Researcher: The target is a stress responsive alpha/beta barrel protein from Actinomycetota.

Target sequence: MSITHIAMFRFRDGVTDDQIAKFEAELATMPERTGCLQAYRYGRDLGARDGNFDFGVVAELGSADEIDGYLDHPAHLELVRDHVLHIVAERKAVQFSTDALERHLRTGKTMEGRRA

Starting minibinder: QIKLEDVEKLSPEEVENELTKFIYENQIPYTFADLEDEDEFYKEVSKKVTLSKERFEILKVLVRLYKKVERERAAAAQ

Folding the sequences together gives this model.
């Protein structure tokens, strides 16, 4: 059963576009360096509504058993040490089972295994 | 979940990774640079994060081990 991991970040005061760009560059290396991501996207909040966090990351893993292996992977911990701890004031996260509807929307009409 | 008795057995690379993991998992809002003033760091962590006595002891041991690793790296670079 695949799972979706979501992280949302609020940046510290004074974080620059250059710092965010360098963070994004390191994020882009995570699929290859960790080897466990089935889907991965991230980006800055659009600024359309007050109170939103500043940045989001969405990752798909093959199973719940892979959550710790991804988050604690040395490459991910390096990302945390070099970027997240310096630029992020607040982080929220959630992991949930990727449902049949989301998989259908992304990959076509394979929904039957998810309704039981 | 590293136990206190197992923290002393960590290799130098494991210490840095375990400290990073601890800081991240507990949403401690500080960097490794903030470890320069240990007493202030612990004071600020206790204000911002709720940790059990055992978890706070684990943090203290991790920080001490990390600082030992850093001193040894600095000495080797001389």

All structures and binding effects discussed here are computed predictions rather than measurements.

What happens when the binder takes K21Y and T31Q together?

Modeller: That mutant is predicted to bind far more weakly. Originally, K21 forms a salt bridge with target D72, and loop residue T31 rests against target L85 and H86. Tyrosine removes the charge and glutamine is longer than threonine, but the mutant cannot be placed reliably on the target, and neither swap can be blamed alone.

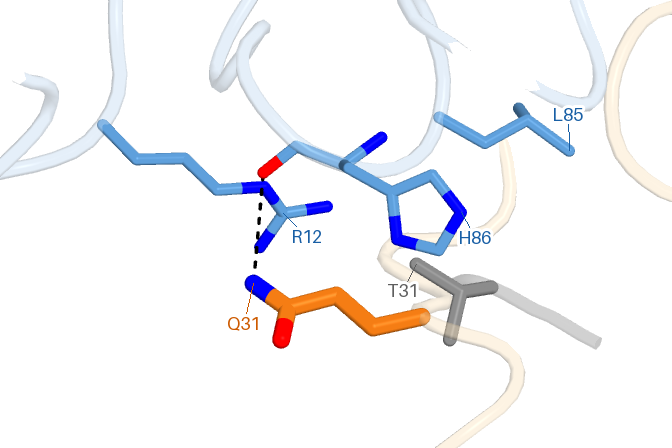
T31Q is shown with the old side chain gray, the new one orange, and target R12, L85 and H86 blue. The close-ups each come from a single predicted structure, whose polar contacts are dashed; the description keeps to bonds found in a majority of the models.

Researcher: Back on the starting design, what about I23A with E25Q in helix 2?

Modeller: The pair is predicted to be harmful. Glutamine removes a negative charge beside target D72, but alanine loses the isoleucine's contact with target L85. Binder T31 and F32 also let go of that leucine, although Y30 gains it. The lost nonpolar packing may outweigh any relief from repulsion.

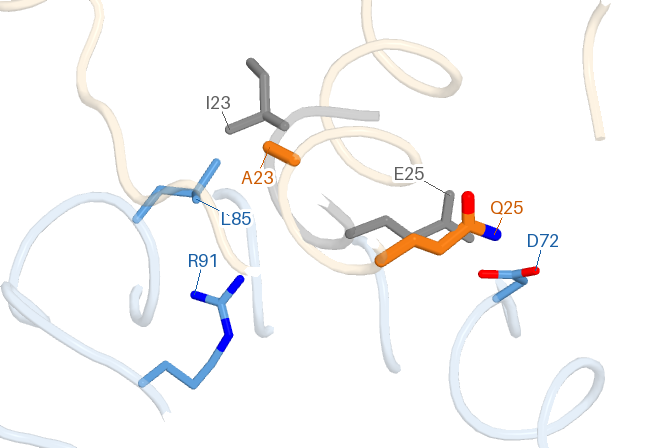
I23A and E25Q are shown with target D72, L85 and R91.

Researcher: And K48G, in helix 4?

Modeller: Weaker binding is predicted. Neither residue keeps a contact with the target, yet binder T20 loses its hydrogen bond to target R81. Glycine may loosen the helix, but the contacts offer no direct explanation.

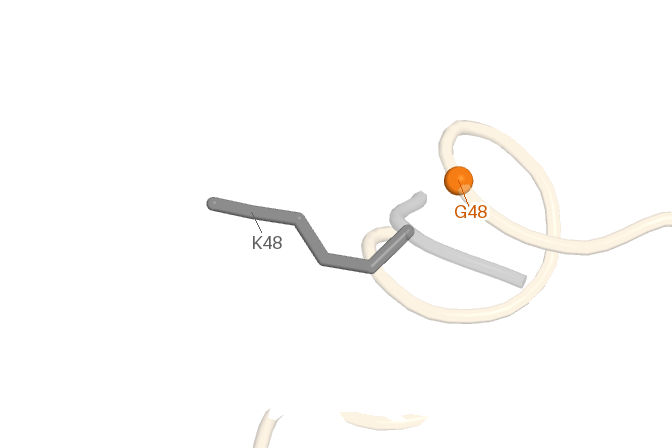
K48G is shown, with no target residue close enough to draw.

Researcher: What does T31A do?

Modeller: It is predicted to weaken binding. Alanine still meets target L85 but no longer H86, and binder E16, T20 and F32 each lose an interaction with target R81. Threonine's extra bulk may help seat this loop.

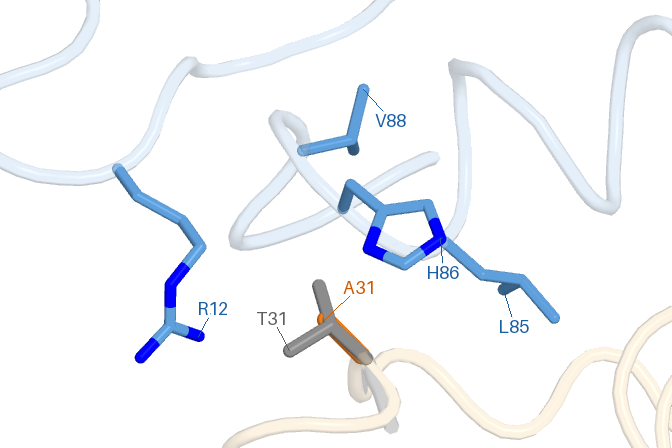
T31A is shown with target R12, L85, H86 and V88, the old binder laid onto the new pose.

Researcher: How about its neighbour, with Y30M?

Modeller: This mutant is predicted to bind more tightly and becomes the current lead. Tyrosine and methionine both only graze target R12 and L85, so the contacts don't explain the gain. A flexible, unbranched side chain might suit the loop better.

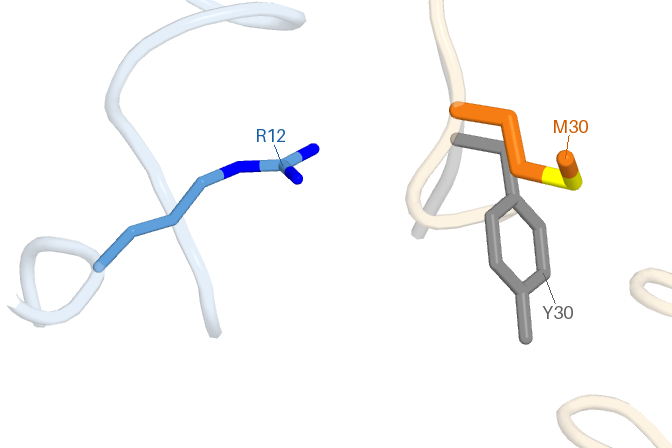
Y30M is shown with target R12.

Researcher: Keeping M30, what comes of Q27N?

Modeller: The swap is predicted to be harmful. Glutamine in this loop just brushes target R91, whereas asparagine hydrogen-bonds to it. A new hydrogen bond need not be a net gain, since the shorter side chain may pay for it in strain or lost contact with water.

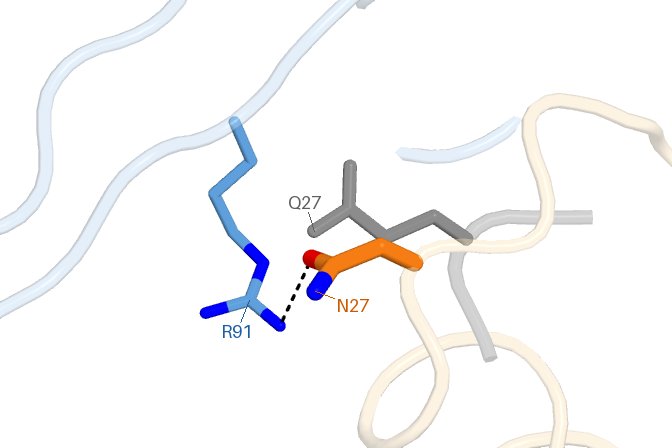
Q27N is shown with target R91.

Researcher: And P29S, in the same loop?

Modeller: Predicted binding is much weaker. The proline's backbone hydrogen bond to target R12 disappears, and serine only skims target A89. Binder T20 and I23 lose contacts too, suggesting that proline's rigidity helps align the wider interface.

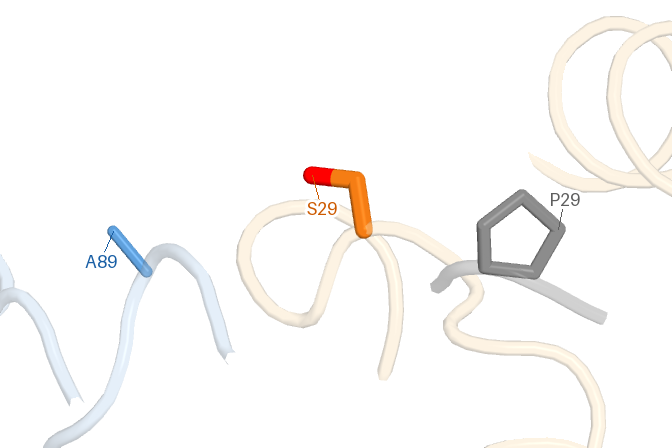
P29S is shown with target A89, the old binder laid onto the new pose.

Researcher: What about F32Y, in helix 3?

Modeller: It is predicted to be very harmful. Phenylalanine lies against target R81 and L85, while tyrosine keeps only L85, and binder N17 and T20 lose their hydrogen bonds to that arginine. The added hydroxyl may be hard to accommodate.

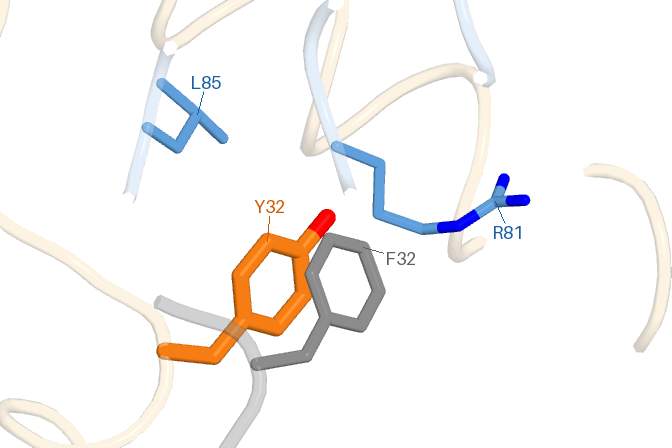
F32Y is shown with target R81 and L85.

Researcher: Suppose that helix takes F32L and A33E.

Modeller: Tighter binding is predicted, so both join Y30M in the current lead. Leucine keeps contact with target R81 but not L85, and glutamate lightly touches target H86, where alanine had no lasting contact. The hydrogen bonds from binder N17 and T20 vanish here too, so they appear dispensable. The contacts don't clearly account for the gain, and neither swap can take sole credit.

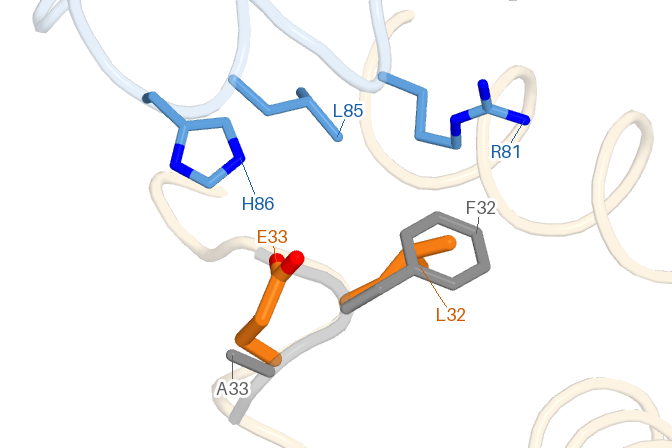
F32L and A33E are shown with target R81, L85 and H86.

Researcher: From there, what do E25K and L32E do?

Modeller: The mutant is predicted to bind far more weakly. Opposite charges might seem attractive, but K25 forms no salt bridge with target D72 and only grazes target R91, while E32 loses the leucine's contact with target R81. Binder K21 also loses its salt bridge, and T31 its packing. Position 32 may need a nonpolar surface against the arginine's carbon chain.

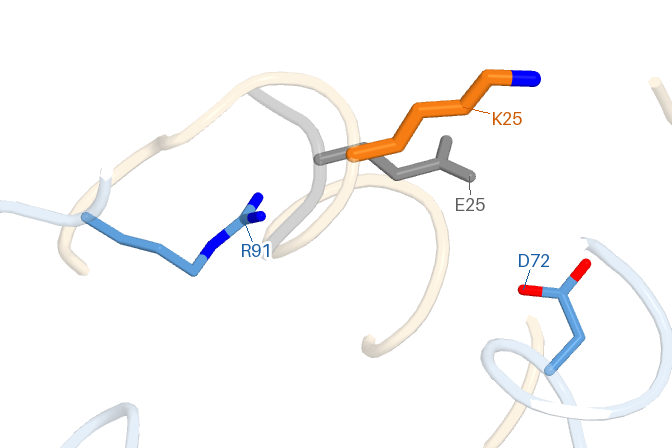
E25K is shown with target D72 and R91.

Researcher: How does I23M fare?

Modeller: It is predicted to be harmless, with no clear gain, so the current lead keeps isoleucine. Methionine preserves the contact with target L85, and binder Y24 picks up target H76. Either nonpolar side chain seems large enough.

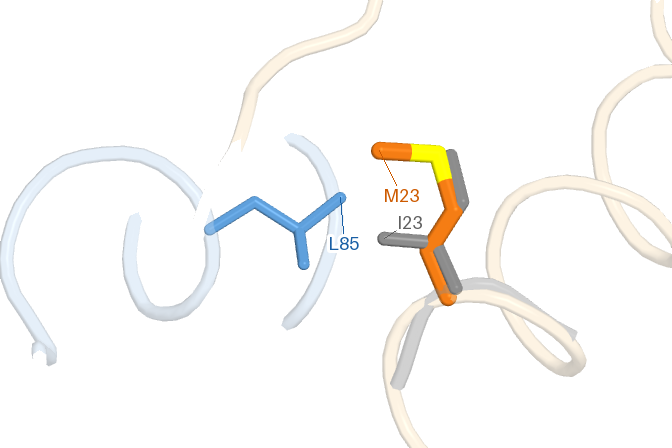
I23M is shown with target L85.

Researcher: And Y24S together with M30W?

Modeller: Much weaker binding is predicted. Y24, in helix 2, lies against target V80, V84 and R91 and makes a backbone hydrogen bond to that arginine, whereas M30 hardly meets the target. The mutant has no dependable bound arrangement. Losing the tyrosine ring is a plausible cause, but tryptophan could also disturb the loop.

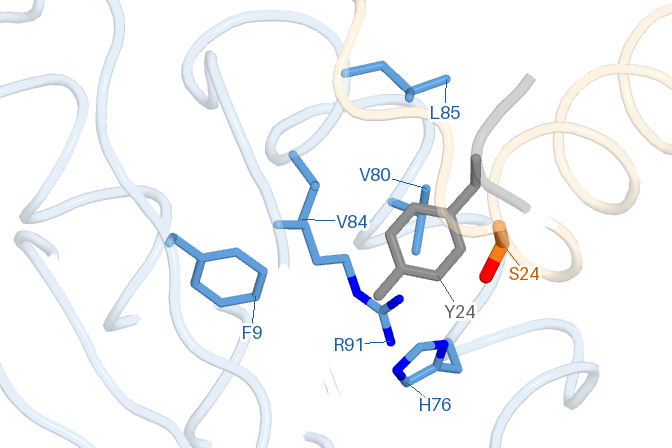
Y24S is shown with target F9, H76, V80, V84, L85 and R91.

Researcher: What about K21L with E33D?

Modeller: Together they are predicted to be very harmful. Leucine retains the lysine's contact with target L77 but cannot form its salt bridge to target D72. Aspartate brushes target H86 much as glutamate does. The lost bridge is the likelier cause, though the pair doesn't isolate it.

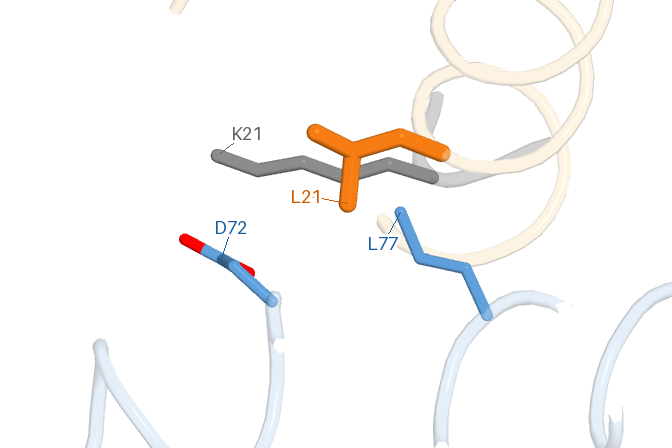
K21L is shown with target D72 and L77.

Researcher: What does E33I do alone?

Modeller: That mutant is predicted to bind far more weakly. The binder shifts, and position 33 trades a light touch on target H86 for faint ones on R12 and L85. Binder M30 gains contacts, but K21 loses its salt bridge and I23 leaves target L85. A nonpolar residue here may favor a poorer placement.

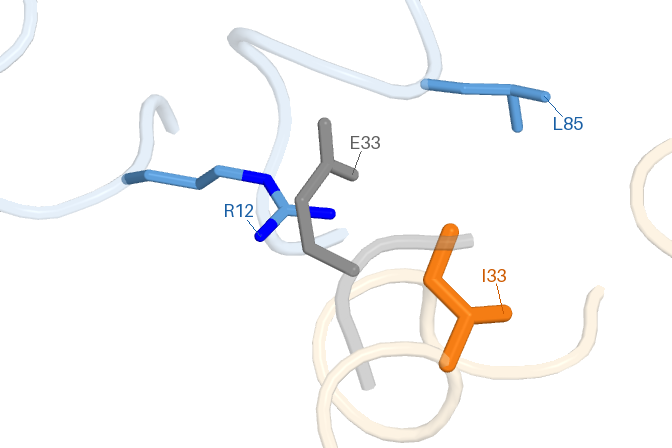
E33I is shown with target R12 and L85, the old binder laid onto the new pose.

Researcher: And M30I?

Modeller: It is predicted to be strongly harmful. The binder moves, leaving isoleucine skimming target V88 and A89 instead of R12 and L85. Despite some new contacts, binder E16 loses its salt bridge, N17 leaves target L77, and Y24 leaves target V84. Branching next to the backbone may reshape the loop.

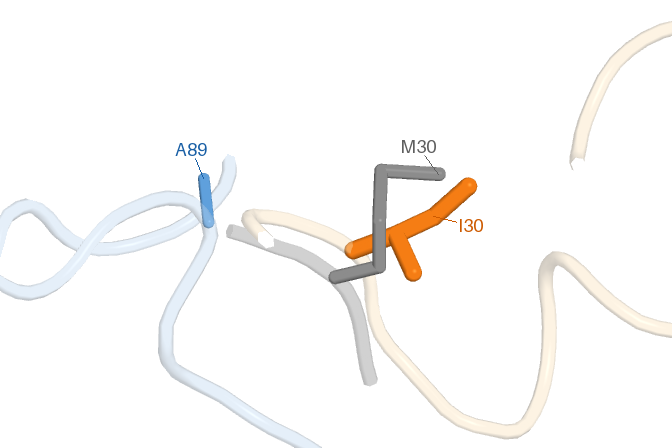
M30I is shown with target A89, the old binder laid onto the new pose.

Researcher: What happens with E16G, in helix 2?

Modeller: Predicted binding is about the same, and the current lead stays. Glycine gives up both the packing and the salt bridge with target R81. That bridge may contribute little, as is common when water competes for the charges.

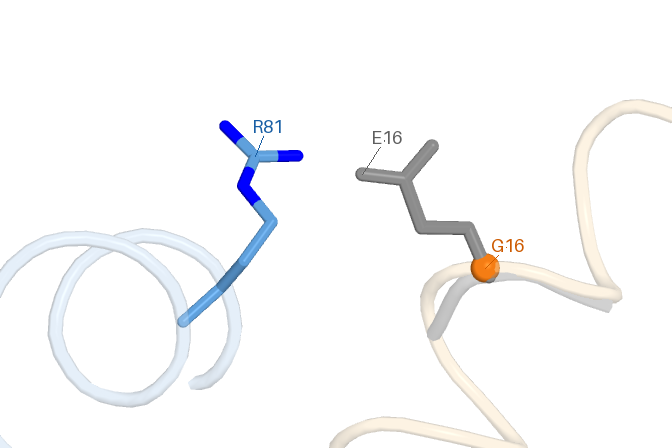
E16G is shown with target R81.

Researcher: Which design comes out best overall?

Modeller: The one carrying Y30M, F32L and A33E. It is predicted to bind far more tightly than the start, with a confidently modelled interface.

Its sequence: QIKLEDVEKLSPEEVENELTKFIYENQIPMTLEDLEDEDEFYKEVSKKVTLSKERFEILKVLVRLYKKVERERAAAAQ

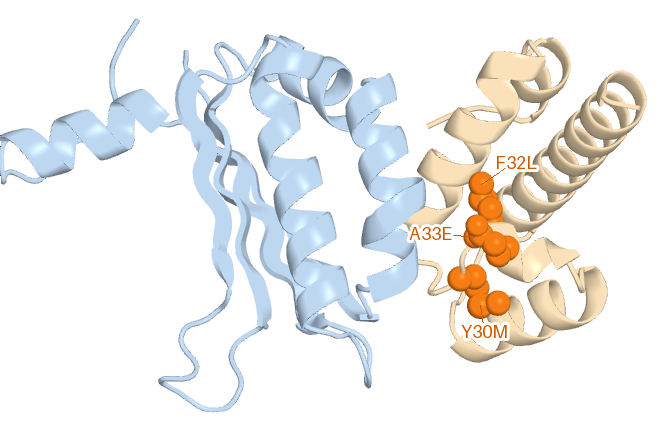
The final complex is shown with the target pale blue, the binder pale orange, and side chains that differ from the start as orange spheres.

Researcher: What does this target want from a binder?

Modeller: The predictions favor a helix covering target L77, V80, V84 and L85, using binder N17, T20, isoleucine or methionine at 23, and probably a large ring at 24. Lysine at 21 pairs with target D72, and that bridge appears to matter more than the one from binder E16, although the swaps at 21 and 24 all come with a second change.

In the binder's loop, they favor glutamine over asparagine at 27, proline at 29 beside target R12, methionine over tyrosine or isoleucine at 30, and threonine at 31 against target L85 and H86. Helix 3 does best with nonpolar leucine at 32 against target R81, combined with glutamate at 33.

They argue against shrinking the main nonpolar side chains, putting a hydroxyl or negative charge at 32, and using isoleucine at 33 or glycine at 48. Even positions that scarcely meet the target need care, because swaps there can move the whole binder in the model.